Researcher: The target is the bacterial large ribosomal subunit protein bL17, which sits against ribosomal RNA in the cell. The site in view is a chemical patchwork: acidic side chains lie close to arginines, a lysine and a histidine, with a few small greasy patches between them. A binder has to answer each charge without setting like against like. Here is the target.

Target bL17: MRHRKAGRKFGRRTNPRKNLFRNLAVSLILHERMTTTLAKAKTIQPIVERLVTLAREDTDHHRRLAWAQLGDQRAVAKLFDVIAPRFVGQPGGYTRIYRIGQRRGDGAPLALIEFVA

The starting binder is an antibody Fv, numbered sequentially along each chain.

Starting VH and VL: VH: DVQLQESGPSLVKPSQTLSLTCSVTGDSVKSYDWSWIRKFPGNRLEYMGFVNRRGSATYNPSLKSRISITRDTSKNQYYLDLNSVTTEDTATYYCANFLGVYWGQGTLVTVSA VL: DIVLTQSPATLSVTPGNSVSLSCRASQSVSKSLHWYQQKSHESPRLLIKYVSQRVSGIPSRFSGSGSGTDFTLSINSVETEDFGMYFCQQFFDMTPTFGGGTKLEIK

Modeller: One caution covers everything that follows: the structures and the binding outcomes are all computed, and none has been measured. In the starting model, VH reaches target D58, D60 and D81, while VL covers target H31, E32, R86 and E114.

Researcher: Take VH N52R first. N52 is in CDR-H2, where it hydrogen-bonds to target D81 and lies against it. Relative to the current lead, is the edit a tighter or a looser binder?

Modeller: Much looser, by prediction. The model no longer finds a placement it can trust, so R52 has no contacts worth reading. Opposite charge alone would seem to favor arginine beside D81, so the likelier problem is size: arginine is much longer than asparagine. N52 stays.

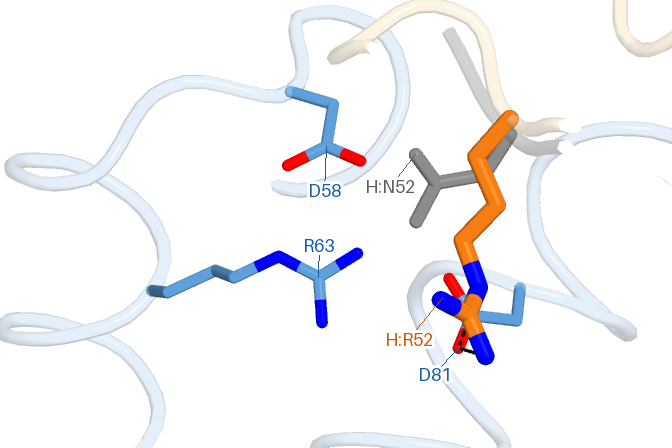
Close-up of VH N52R, with the old side chain in gray, the new one in orange and target D58, R63 and D81 in blue. These views use one predicted model apiece and draw its polar contacts as dashes; only those that persist from model to model count as bonds in the text.

Researcher: Next is VH R54P, also in CDR-H2. R54 forms salt bridges with target D58 and D60 and packs against D58 and R63, though its charge matches R63's. Would the variant be preferred over the current lead?

Modeller: No, the current lead is predicted to bind much better. P54 comes without a dependable pose. Proline carries no charge, so it probably cannot answer the two aspartates as arginine does. R54 is kept.

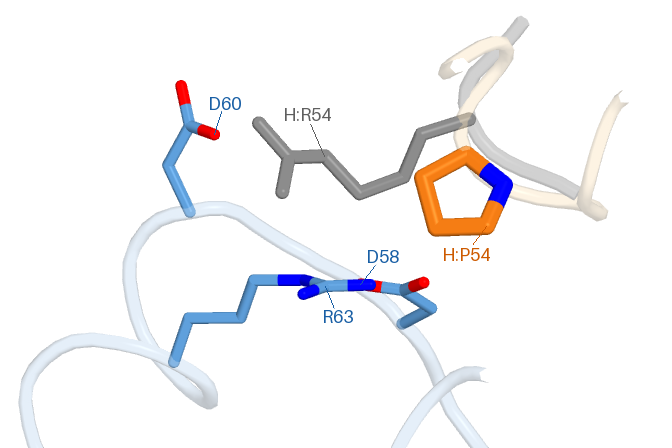
Close-up of VH R54P, laid onto the earlier design's pose, with target D58, D60 and R63.

Researcher: This step pairs VH R54N with VL F92R. R54 has the contacts just described. F92, in CDR-L3, packs on target H31 and E32, and its backbone hydrogen-bonds to K78. Is the double variant a stronger binder?

Modeller: No, it is predicted to be far weaker, and neither new residue can be placed with confidence. One plausible factor is that R92 brings positive charge to a neighborhood that already holds K78 and R86. With both edits made at once, the blame can't be divided. Neither is carried forward.

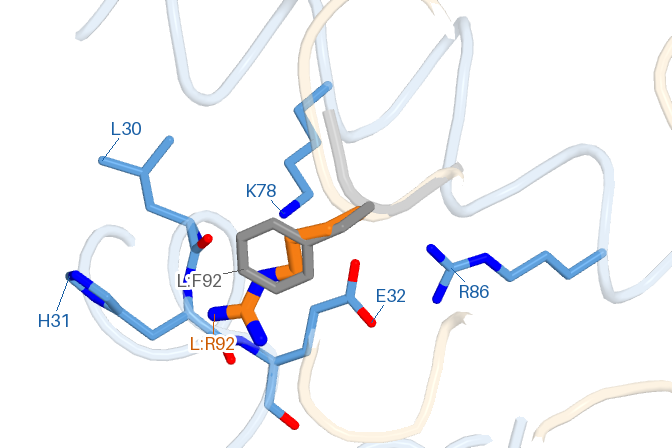
Close-up of VL F92R, laid onto the earlier design's pose, with target L30, H31, E32, K78 and R86.

Researcher: Now three together: VH N52Y, VL F91Y and VL M94V. N52 bonds to target D81, F91 packs on R86, and M94 packs on A77 and D81. True or false: this changes binding very little?

Modeller: False; binding is predicted to deteriorate badly. The interface is not reliably resolved, so there are no new contacts to compare. Y52 is, like R52, much bulkier than asparagine, which may contribute, but this step doesn't isolate it. All three positions revert.

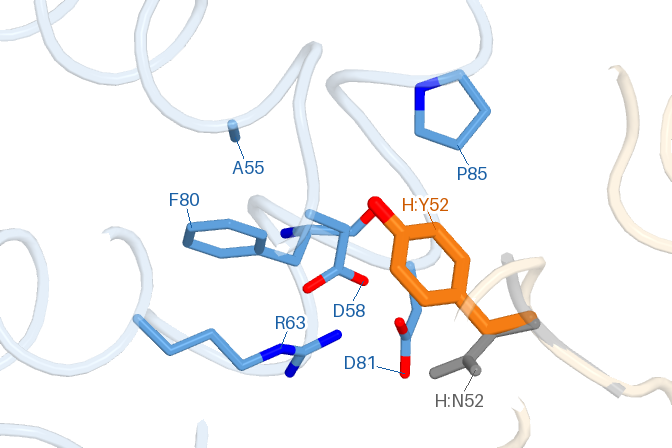
Close-up of VH N52Y, laid onto the earlier design's pose, with target A55, D58, R63, F80, D81 and P85.

Researcher: Consider VL S30D in CDR-L1. S30 only grazes target H31, E32 and R33. Would one anticipate weaker binding than the current lead's?

Modeller: Yes, much weaker binding is anticipated, and D30 has no trustworthy position. The surroundings are mixed, with basic residues as well as E32, so the result isn't obvious from charge. Repulsion between D30 and E32 is a reasonable guess. Serine remains.

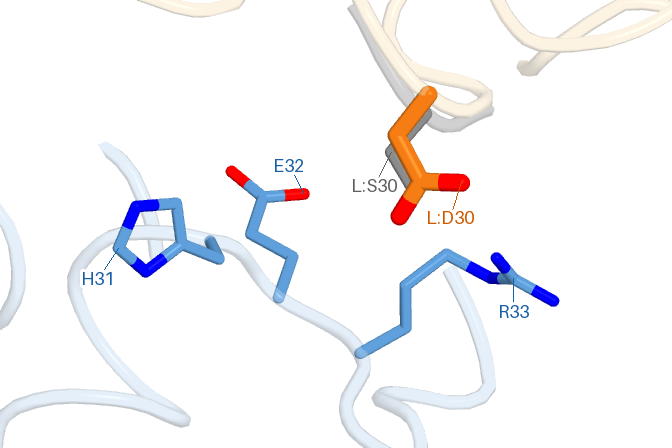
Close-up of VL S30D, laid onto the earlier design's pose, with target H31, E32 and R33.

Researcher: One residue along is VL K31R. K31 makes a salt bridge with target E114. Is arginine an improvement here?

Modeller: No, it's predicted to be on par. R31 is modelled only loosely near E114 and V116, without the clear salt bridge. Both side chains are positively charged, which may be why the exchange costs so little. With no gain, K31 stays in the lead.

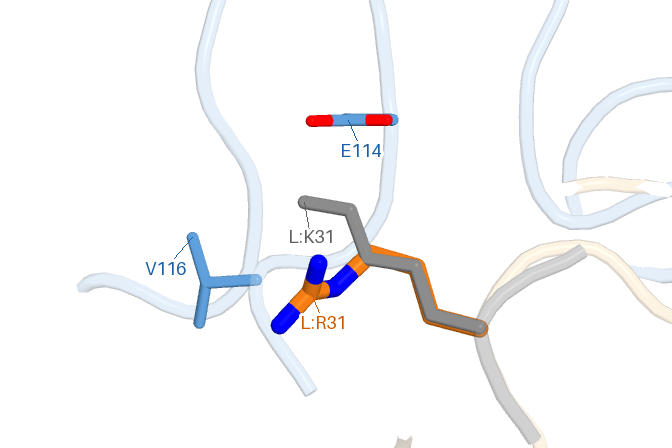
Close-up of VL K31R, with target E114 and V116.

Researcher: Then VL F91L in CDR-L3, by itself. F91 packs on target R86. Tighter or looser than the current lead?

Modeller: Tighter, the model predicts, by a clear margin. Yet L91 makes only slight contact with V82 and R86, so the contacts don't explain the gain. Leucine is smaller than phenylalanine, and relief of crowding is possible but not shown. F91L enters the lead.

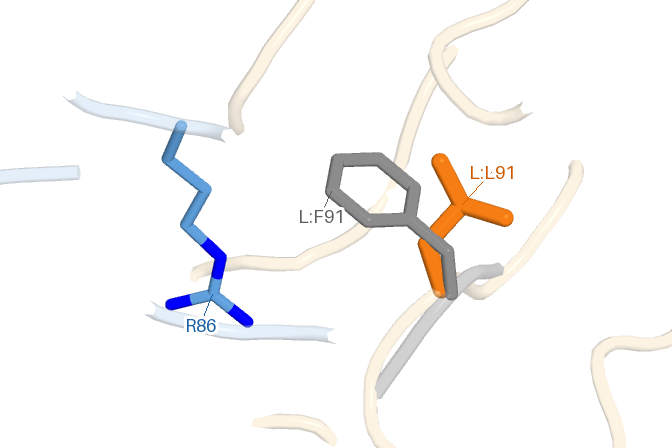
Close-up of VL F91L, with target R86.

Researcher: On that new lead, take VH R54Q, VL S30E and VL M94Y together. R54 bridges target D58 and D60, S30 skims H31, E32 and R33, and M94 packs on A77 and D81. Would this variant be preferred?

Modeller: No, the current lead is predicted to bind far better. None of the three new side chains is placed reliably. E30 puts an acid near E32, as D30 does, and that may hurt, though the other two edits could matter as much. The lead keeps R54, S30 and M94.

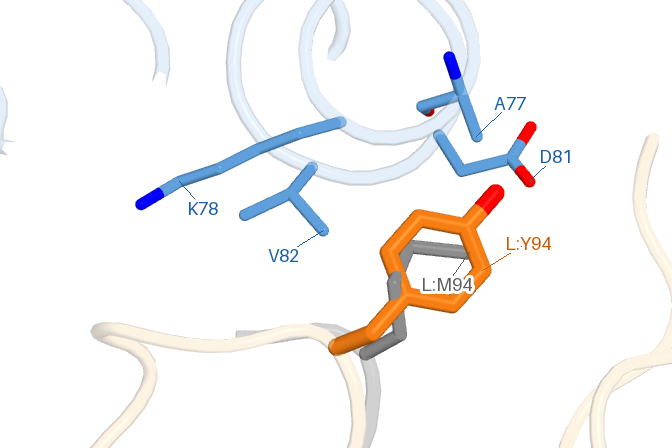
Close-up of VL M94Y, laid onto the earlier design's pose, with target A77, K78, D81 and V82.

Researcher: Next, VH D33S and VH R54H. D33, in CDR-H1, sits near target D81, acid beside acid. R54 bridges D58 and D60 but lies close to R63. Is the pair a stronger binder?

Modeller: Yes, clearly stronger by prediction. S33 has no lasting contact with the target, while H54 packs on D58 and hydrogen-bonds to D60. Removing the repulsion between D33 and D81 is an attractive explanation, but the two edits aren't separated. Both S33 and H54 join the lead.

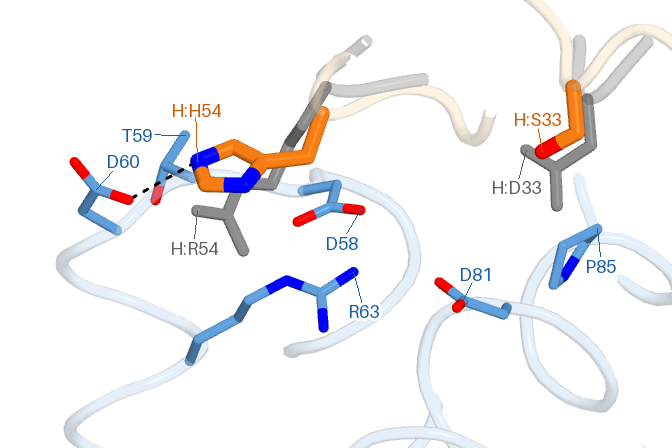
Close-up of VH R54H and D33S, with target D58, T59, D60, R63, D81 and P85.

Researcher: This step puts arginine back with VH H54R and adds VL S30A and VL K31H. H54 touches target D58 and D60, S30 grazes H31, E32 and R33, and K31 bridges E114. True or false: binding changes very little?

Modeller: False; binding is predicted to improve, again plainly. R54 now packs on D58 and R63 and forms a salt bridge with D60, though it still sits near R63's like charge. A30 lightly meets H31 and E32, and H31 of VL packs on E114. The restored charge pairing with D60 may help, but no single edit can claim the gain. All three are carried forward, alongside S33 and L91.

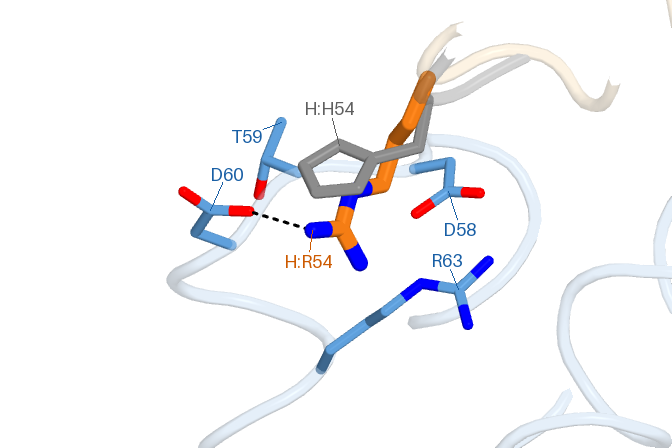
Close-up of VH H54R, with target D58, T59, D60 and R63.

Researcher: Now VH R53Y with VL S28Y. The R53 side chain hydrogen-bonds to the backbone of target A55, R56 and F80 and packs on D58. S28, in CDR-L1, just reaches R33. Would one anticipate weaker binding?

Modeller: Yes, much weaker binding is anticipated. Y53 keeps its packing on D58 but loses all three backbone hydrogen bonds. Y28 does gain a hydrogen bond to R33 and packs on it, and VL S32 picks up one to R86. Those gains apparently don't compensate for what R53 provided, though the edits are not tested apart. Both revert.

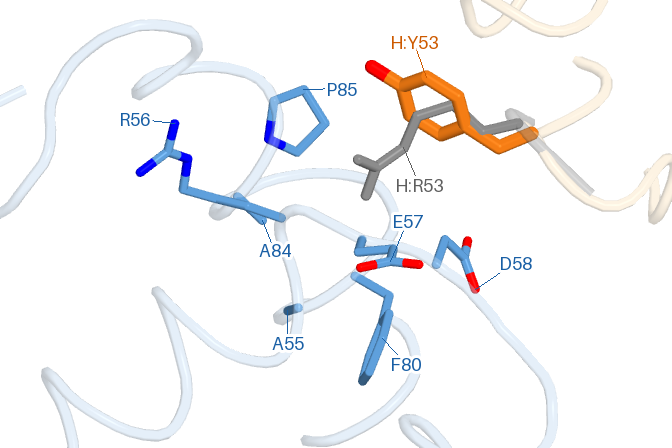
Close-up of VH R53Y, with target A55, R56, E57, D58, F80, A84 and P85.

Researcher: Consider VL D93Y in CDR-L3. D93 has only a glancing contact with target V82. Is tyrosine an improvement?

Modeller: No, it's a clear step backward in the predictions. Y93 finds no stable partner on the target. Elsewhere, VL S32 gains hydrogen bonds to E32 and R86, and VL Q53 gains one to the backbone of A117. The contacts therefore don't account for the loss. D93 stays.

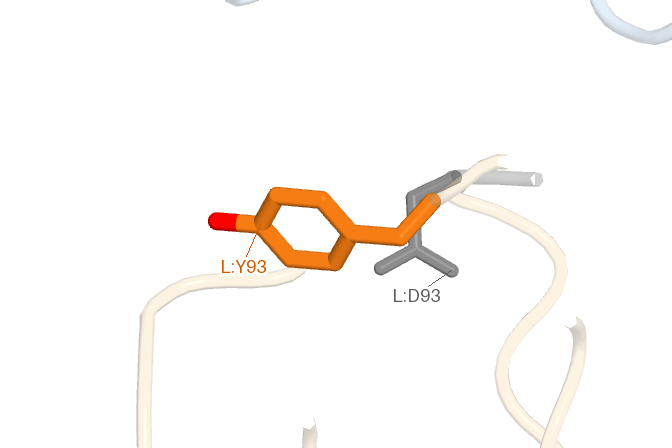
Close-up of VL D93Y, where no target residue is close enough to be drawn.

Researcher: Another triple: VH N52Y, VH R54H and VL Q53V. N52 bonds to target D81, R54 bridges D60 and packs on D58 and R63, and Q53, in CDR-L2, has no steady contact. Tighter or looser?

Modeller: Looser by a wide margin, the model predicts, with no pose firm enough to interpret. H54 appears in an earlier lead, so histidine there is not fatal in every setting. The bulk of Y52 is a more likely suspect, but only a suspect. The lead is unchanged.

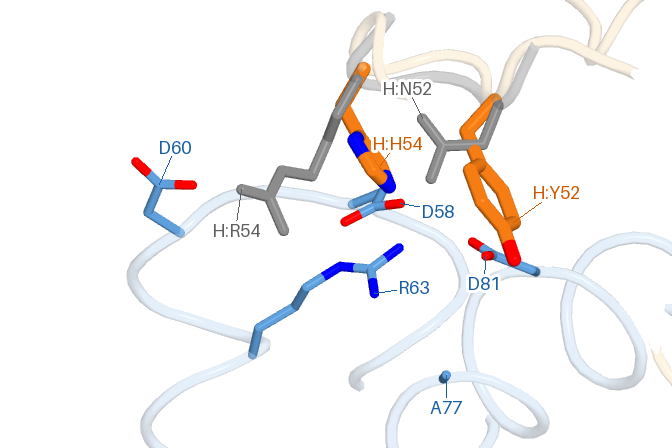
Close-up of VH R54H and N52Y, laid onto the earlier design's pose, with target D58, D60, R63, A77 and D81.

Researcher: Take VH F50L in CDR-H2. F50 packs on target D81. Would leucine be preferred?

Modeller: No, the current lead is predicted to bind better, by a plain margin. L50 loses steady contact with the target, although VH R54 now also packs on T59. Leucine is smaller and lacks the aromatic ring, so it probably can't cover D81 as phenylalanine does. F50 stays.

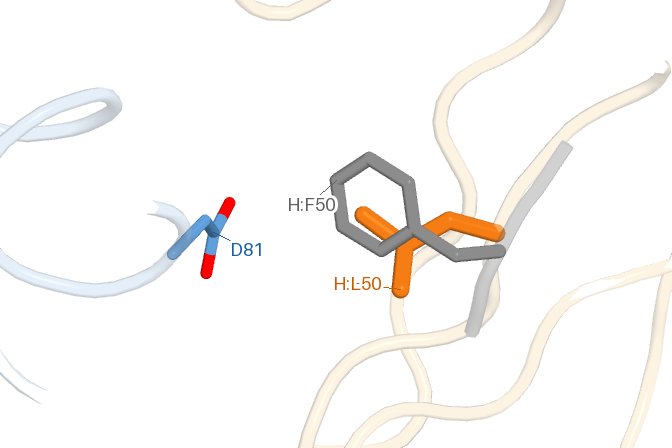
Close-up of VH F50L, with target D81.

Researcher: And VH R54L, VH F98R and VL F92E together? R54 bridges target D60, F98 in CDR-H3 packs on V82, and F92 packs on H31 and E32 while its backbone bonds to K78. Is this a stronger binder?

Modeller: No, it is predicted to be far weaker, and the new side chains have no credible placement. Leucine at 54 gives up the charge that faces D60, one likely cost among three that can't be separated. None is kept.

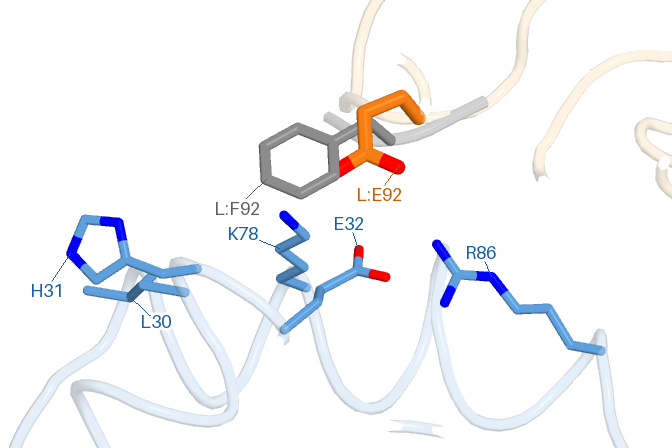
Close-up of VL F92E, with target L30, H31, E32, K78 and R86.

Researcher: Which design stands as the overall best, then?

Modeller: The one carrying VH D33S with VL S30A, K31H and F91L; VH R54 is back to its starting identity. It is predicted to bind far better than the start.

Final VH and VL: VH: DVQLQESGPSLVKPSQTLSLTCSVTGDSVKSYSWSWIRKFPGNRLEYMGFVNRRGSATYNPSLKSRISITRDTSKNQYYLDLNSVTTEDTATYYCANFLGVYWGQGTLVTVSA VL: DIVLTQSPATLSVTPGNSVSLSCRASQSVAHSLHWYQQKSHESPRLLIKYVSQRVSGIPSRFSGSGSGTDFTLSINSVETEDFGMYFCQQLFDMTPTFGGGTKLEIK

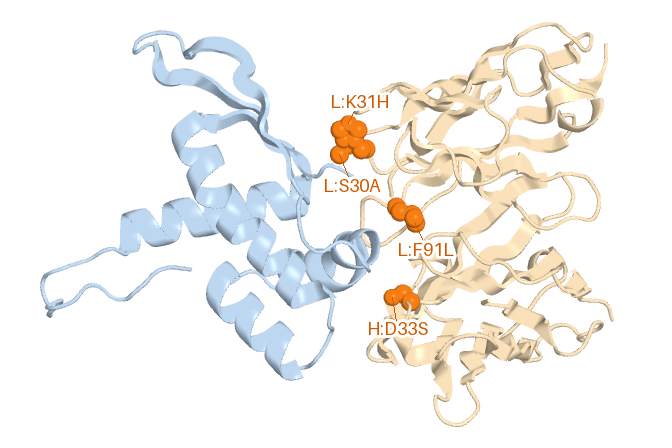
The whole final complex, with the target in pale blue, the binder in pale orange and the side chains that differ from the start as orange spheres.

Researcher: What does this target want from a binder?

Modeller: The predictions favor a CDR-H2 built around the target's acids. Position 50 wants a phenylalanine over D81, and 52 a compact, polar asparagine; both bulky replacements fare badly, though tyrosine is tried only in company. Position 53 appears to want arginine for the backbone of A55, R56 and F80. Position 54 favors arginine facing D58 and D60, with histidine workable in one setting; proline fails alone, and asparagine, glutamine and leucine fail only in combinations.

Researcher: And the rest?

Modeller: In VH, serine at 33 looks better than an acid near D81, and F98 suits greasy V82, but neither is tested alone. In VL, keep 30 small and uncharged, since aspartate there is costly. Position 31 accepts lysine or arginine equally, and histidine sits well in the final design. Leucine is favored at 91, and D93 is better left alone. F92 and M94 are worth keeping, though their replacements are only ever tried in groups. Above all, avoid new acids near E32 and D81, oversized side chains at VH 52, and trading away the arginines of CDR-H2 for a few extra contacts elsewhere.